# Tuning a minibinder against a Bursaphelenchus protein-disulfide reductase

The target is a protein-disulfide reductase from Bursaphelenchus, or possibly one domain of it.

Target sequence: MADLLKTAQLFRNDPKGPKQVASEELRGKVVGLFFAAKWNPTCVDFTDWLKHFYQLANKDKHQFEIVFISRDHSEKDMKEYLGKHGTWLYTPYGCKTVNSLFNRYTLKQIPQLMIVQKGGTPVVDDAIDVINDPKVDAPGLVAKWKNLTTE

Starting minibinder: MSKEFEKYKELLLELYNEIKKIASLEDEEKLKEYLRENEEKIKKVKEFLKKEYPKELKKFKEDKKIFGFPDELFWAAFIITFMRKYLAKEQ

Every structure and binding effect described here is computed rather than measured.

## Trial 1: K20Q, A77I and R84M

In the starting binder, Lys20 grazes the target's Thr42, Ala77 rests on its Pro41, and Arg84 forms a salt bridge with its Asp45. With all three replaced, predicted binding is sharply reduced, and the variant has no reliable placement on the target. Isoleucine may crowd Pro41, and methionine cannot pair with Asp45's charge, but the effects cannot be separated.

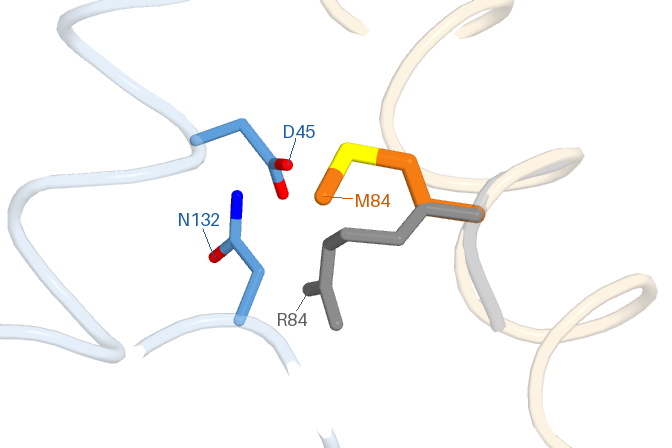
R84M near the target's Asp45 and Asn132, overlaid on the earlier pose, with the old side chain gray, the new one orange and target residues blue. Here and below, any dashes link polar atoms that lie close in one sampled model; the text follows the consensus of the predictions, so the two can differ.

## Trial 2: A77Y

This time the binder's Ala77, whose methyl group meets the target's Pro41, is replaced alone. The variant badly underperforms the starting design in silico. No trustworthy complex emerges, which suggests that this part of helix 4 lies too close to the target to fit an aromatic ring.

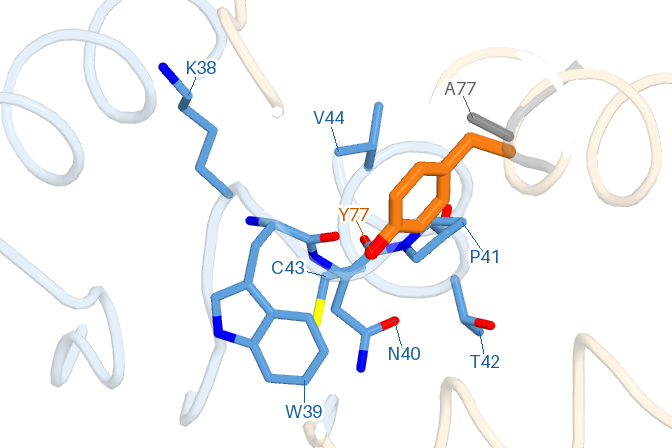
A77Y overlaid on the earlier pose, beside the target's Lys38 through Val44.

## Trial 3: K20M

Lys20, on the binder's first helix, makes only glancing contact with the target's Thr42. Methionine keeps a long side chain but removes the charge. The modelled interaction gets weaker, and the binding mode becomes uncertain. So light a contact does not explain the loss.

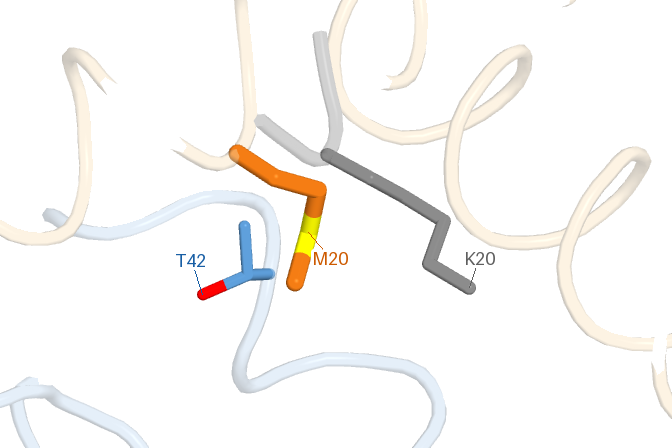
K20M beside the target's Thr42.

## Trial 4: A77G and T81I

Both replacements fall on binder helix 4, where Ala77 touches the target's Pro41 and Thr81 hydrogen-bonds to its Asp45. Predicted binding is weaker, with no dependable pose. Glycine removes the methyl group and tends to loosen helices, while isoleucine has no hydroxyl to offer Asp45. Either could be responsible.

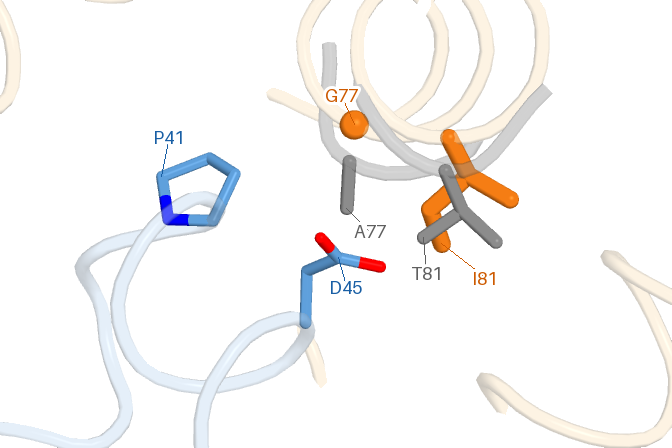
T81I and A77G with the target's Pro41 and Asp45.

## Trial 5: D63N and A76K

The binder's Asp63 has a backbone hydrogen bond with the target's Lys84, and Ala76 sits against the target's Pro41. Predicted binding drops steeply when both are replaced, and the binder finds no convincing position. A long, charged lysine plausibly fits poorly against the proline ring, though losing the charge of Asp63 may also matter.

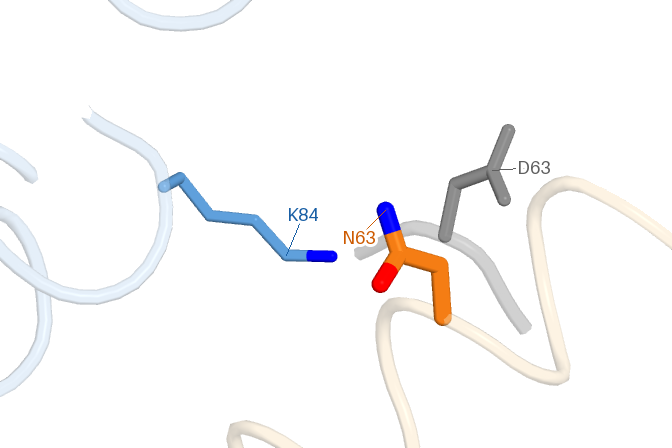
D63N overlaid on the earlier pose, near the target's Lys84.

## Trial 6: D63A and F67V

Here Asp63, the binder's link to target Lys84, changes along with Phe67, which nestles among the target's Lys38, Val44, Tyr81 and Lys84. The pair underperforms in silico and leaves the docking unresolved. Valine may be too short to span that patch, but the loss of the aspartate could contribute as well.

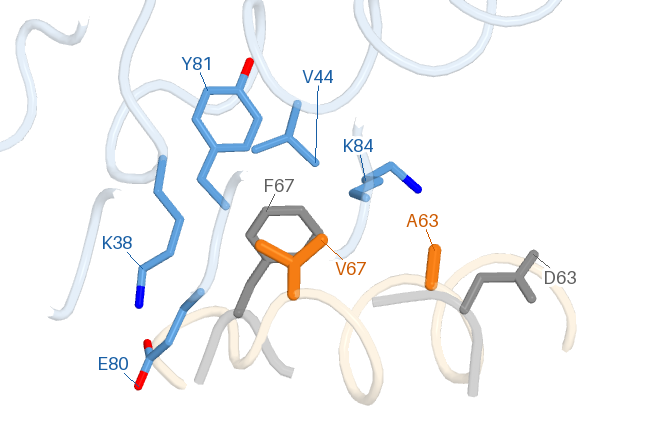
F67V and D63A with the target's Lys38, Val44, Glu80, Tyr81 and Lys84.

## Trial 7: S24G, K64H and F67Y

The binder's Ser24 brushes the target loop from Lys108 to Ile110. Lys64 lies against target Val44 and forms a salt bridge with Asp48, while Phe67 fills the patch around target Tyr81. Predicted binding is improved, and this becomes the best design so far.

Tyr67 keeps the phenylalanine's partners and adds a backbone hydrogen bond with target Lys38. His64 hydrogen-bonds to Asp48, Gly24 remains peripheral, and binder Ile19 now reaches target Pro41. The gain may reflect closer seating, but no single replacement can claim it.

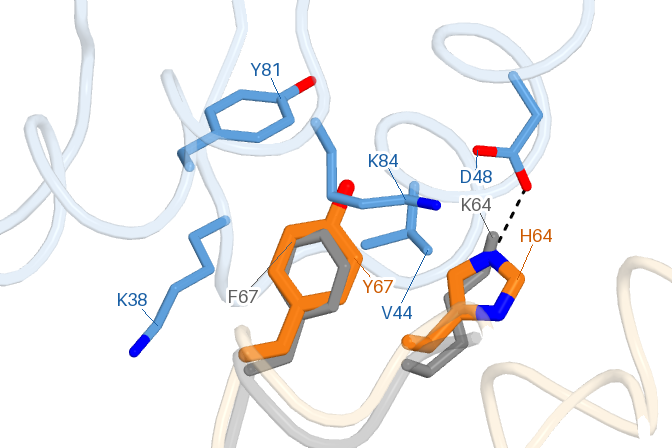
F67Y and K64H among the target's Lys38, Val44, Asp48, Tyr81 and Lys84.

## Trial 8: E26M

Glu26, in a binder loop, forms a salt bridge with the target's Arg71 and leans on its Ile110. With methionine there, the modelled interaction gets stronger, so the replacement is kept. Met26 gives up the salt bridge and lies along the target's Lys108, Gln109 and Ile110. Broader packing by a flexible, nonpolar side chain seems to more than repay the lost ion pair here.

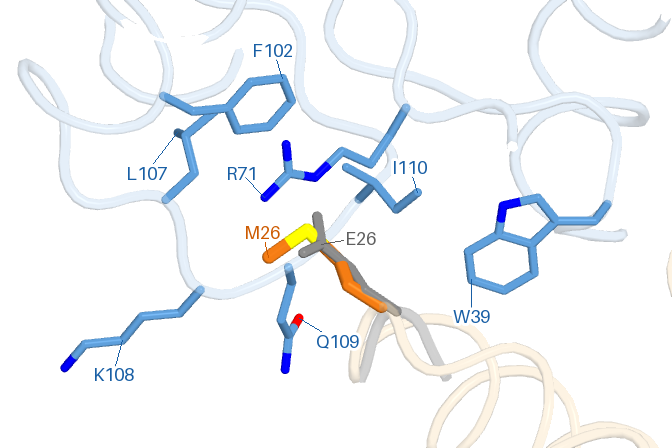
E26M with the target's Trp39, Arg71, Phe102 and Leu107 through Ile110.

## Trial 9: E28D, L73W and T81V

On the binder, Glu28 presses against the target's Trp39 and His73 and hydrogen-bonds to the latter. Leu73 skims Trp39, and Thr81 hydrogen-bonds to target Asp45. Predicted binding is far weaker than for the best design so far, and no credible pose remains. Aspartate may fall short of His73, tryptophan adds considerable bulk, and valine lacks threonine's hydroxyl, so there are several suspects.

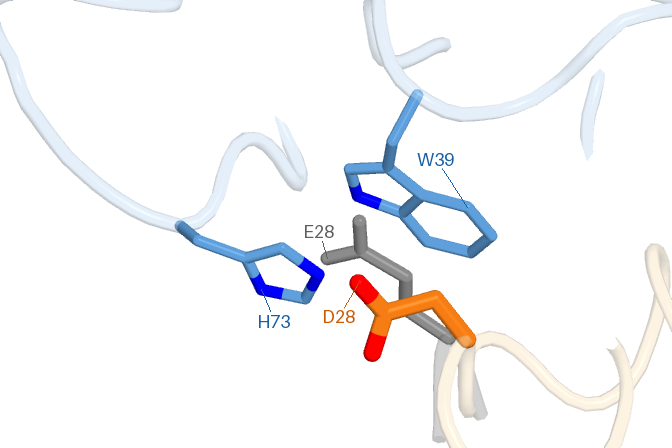
E28D beside the target's Trp39 and His73.

## Trial 10: D27M and E28I

These replacements remove neighbouring acids from the binder: Asp27, at the edge of the target's Trp39, and Glu28, which engages both Trp39 and His73. The modelled interaction gets much weaker, and the complex cannot be placed with confidence. Isoleucine cannot make the side-chain hydrogen bond to His73. As in trial 9, this hints that Glu28 matters, though neither trial changes it alone.

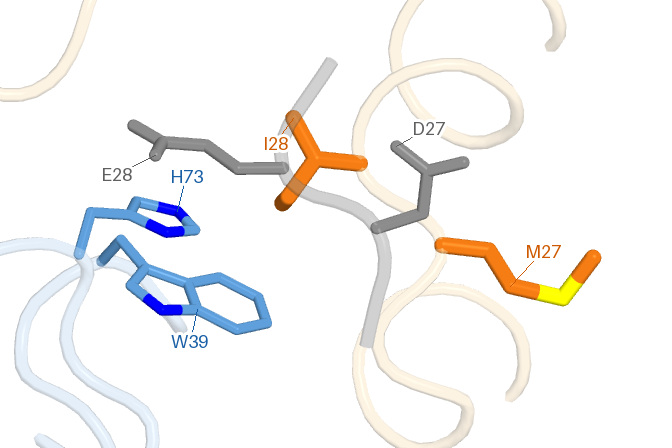
E28I and D27M with the target's Trp39 and His73.

## Trial 11: R84H

The binder's Arg84 lies against the target's Asp45 and pairs with its charge. Histidine is shorter and mostly neutral. The variant outperforms the best design so far in silico and takes its place.

His84 hydrogen-bonds to both Asp45 and Trp49 of the target, and packs against them and Asn132. Binder Ala88 gains contact with Trp49 and Pro134, and Ala76 with Pro41, although Thr81 loses its bond to Asp45 and Ile80 slips off Pro41. A compact polar ring probably lets the end of helix 4 settle closer while still satisfying Asp45.

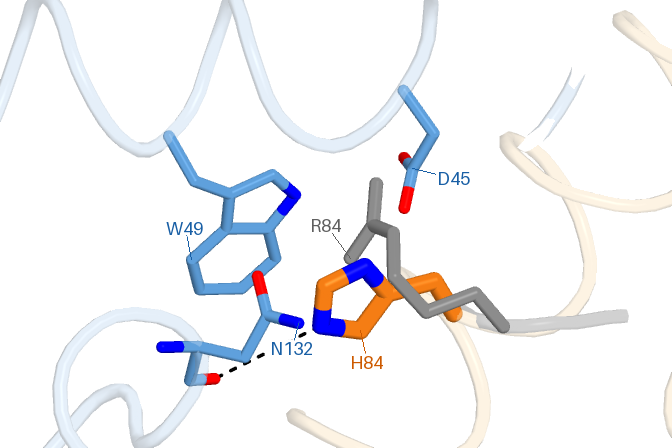
R84H with the target's Asp45, Trp49 and Asn132.

## Trial 12: G24S and Y67L

The binder's Gly24, at the fringe of target Asn40 and the Lys108 loop, returns to serine. Tyr67, which contacts the target's Lys38, Val44, Tyr81 and Lys84, becomes leucine. Predicted binding is stronger, and both replacements carry forward.

Leu67 preserves that packing and the backbone bond with Lys38, so the site does not appear to need an aromatic ring. Ser24 stays peripheral. Elsewhere, binder Lys20, His64 and Ile80 settle onto target Thr42, Lys84 and Pro41, respectively. This suggests a snugger overall fit, which could stem from either replacement.

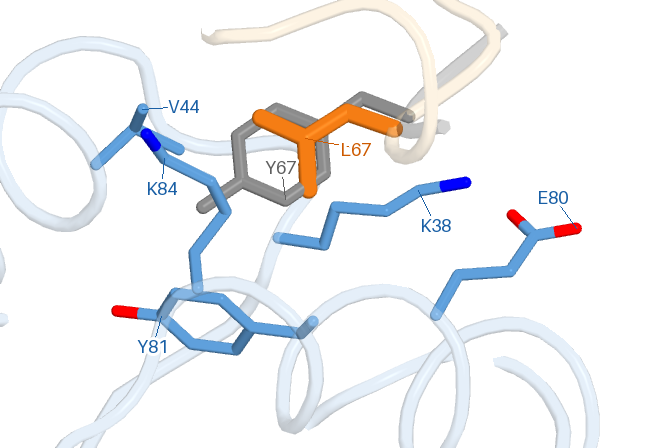
Y67L among the target's Lys38, Val44, Glu80, Tyr81 and Lys84.

## Trial 13: L31M

Leu31, on binder helix 2, is one of the nonpolar residues around the target's Pro41. Swapping it for methionine reduces predicted binding. Met31 still reaches Pro41, but binder Ile80 loses touch with that proline and Lys20 with target Thr42. Branched leucine may support this cluster better than a more flexible chain does.

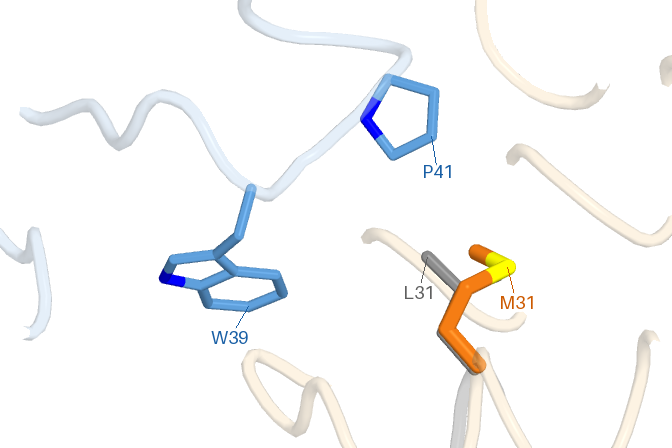
L31M beside the target's Trp39 and Pro41.

## Trial 14: M26E, F69I and Q91F

The binder's Met26 lines the target's Lys108 loop, Phe69 covers its Lys38 and Val44, and the terminal Gln91 touches its Pro134. Predicted binding is essentially unchanged, so the best design so far stays.

Glu26 restores the salt bridge with Arg71, Ile69 keeps only Lys38, and Phe91 finds no lasting partner. Binder Ala77 picks up Val44 and His84 bonds to the backbone of target Asn132, while Lys20, Leu67 and Ile80 each lose some packing. Since methionine beat glutamate in trial 8, gains and losses may be cancelling.

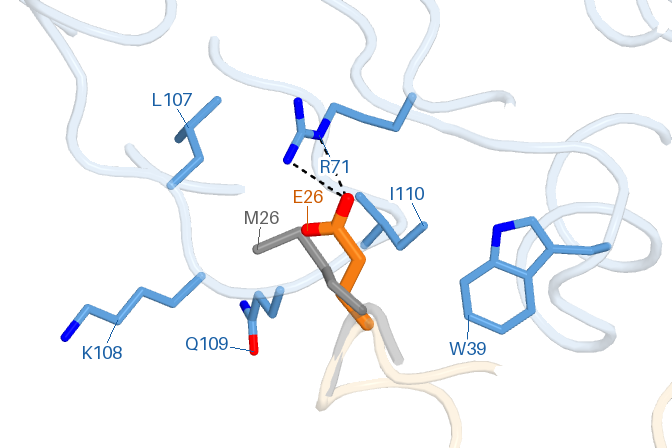
M26E with the target's Trp39, Arg71 and Leu107 through Ile110.

## Trial 15: I66N

Ile66, on binder helix 3, leans against the target's Lys84. The asparagine variant performs about equally in silico and is not adopted. Asn66 only brushes target Glu80. Binder Ile19 and Ile80 also come off target Pro41, and Leu67 off Tyr81. These losses cost little, which suggests that position 66 sits at a forgiving rim of the interface.

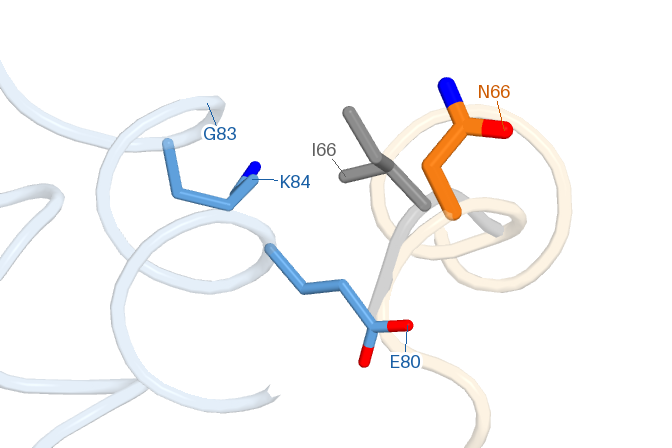
I66N near the target's Glu80, Gly83 and Lys84.

## Trial 16: A23K and L31K

The binder's Ala23 has a backbone hydrogen bond with the target's Asn40, and Leu31 rests on the adjacent Pro41. With lysine at both positions, predicted binding is greatly reduced and no well-defined complex appears. The likely trouble is bulk and charge in a close, largely nonpolar contact, though either lysine might account for it.

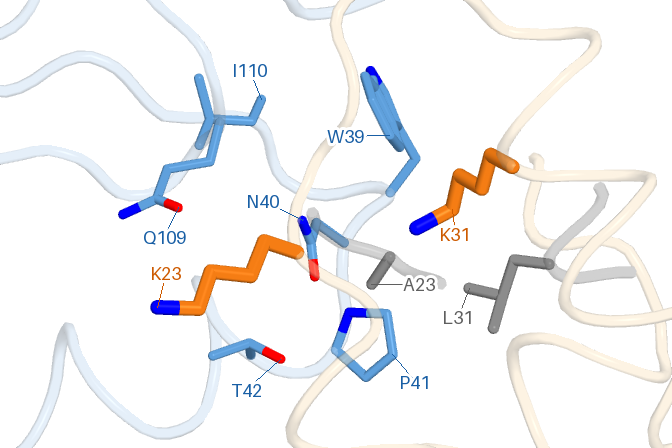
A23K and L31K with the target's Trp39 through Thr42, Gln109 and Ile110.

## Trial 17: M26L and L67E

Binder Met26 runs along the target's Lys108, Gln109 and Ile110, while Leu67 occupies the patch formed by its Lys38, Val44, Tyr81 and Lys84. This variant falls far behind the best design so far in silico.

Leu26 keeps the methionine's partners, but Glu67 merely skims target Lys38 and Glu80. Binder Asp63 and Ile66 lose hold of target Lys84, and Lys20 of Thr42, despite new contacts from His64, Ala77 and His84. The contacts implicate L67E, although it is not tested alone. The flanking lysines seem to serve as packing surfaces, and the acidic Glu80 may repel a glutamate.

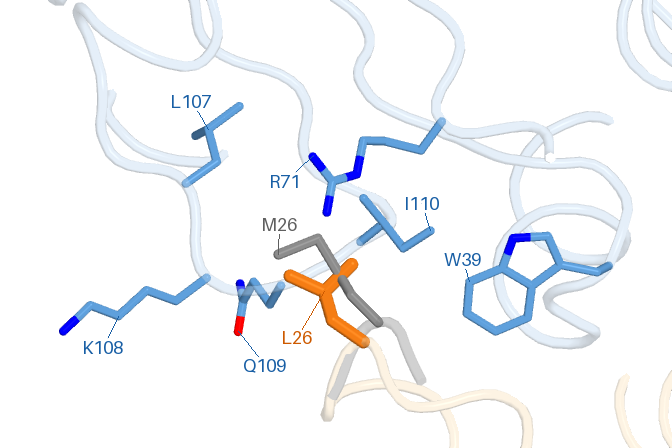
M26L with the target's Trp39, Arg71 and Leu107 through Ile110.

## What this target wants from a binder

The best design overall comes from trial 12. It differs from the start by E26M, K64H, F67L and R84H, and has far stronger predicted binding and a confidently modelled interface.

Final minibinder: MSKEFEKYKELLLELYNEIKKIASLMDEEKLKEYLRENEEKIKKVKEFLKKEYPKELKKFKEDHKILGFPDELFWAAFIITFMHKYLAKEQ

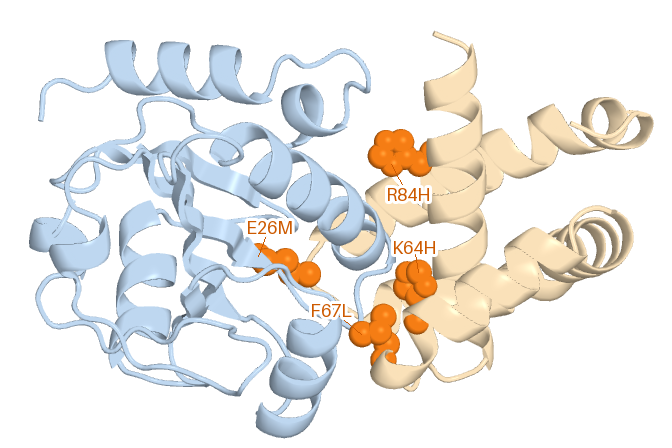
The final complex, with the target pale blue, the binder pale orange and side chains that differ from the start as orange spheres.

The predictions favor a close, nonpolar collar around the target's Pro41, built from binder Ile19, Leu31, Ala76, Ala77 and Ile80. Alanine suits positions 76 and 77, and leucine beats methionine at 31. Nearby, the models favor keeping Lys20 against target Thr42 and a small residue at 23, beside target Asn40.

The patch around target Val44 and Tyr81 appears to want a substantial hydrophobic side chain at binder position 67, with leucine sufficient. Methionine at 26 suits the target's Lys108 to Ile110 loop. Binder positions 66, 69 and 91 look more tolerant.

Polar groups are favored where they have defined partners: binder His84 with target Asp45 and Trp49, Thr81 with Asp45, and Glu28 with His73. A salt bridge is not automatically the better choice, since the single replacements that improve predicted binding, E26M and R84H, each give one up.

The predictions argue against bulk at position 77. Less certainly, because those replacements come in groups, they disfavor lysines crowding target Asn40 and Pro41, an acid or a short side chain at 67, and the loss of the polar contacts at 28 and 81.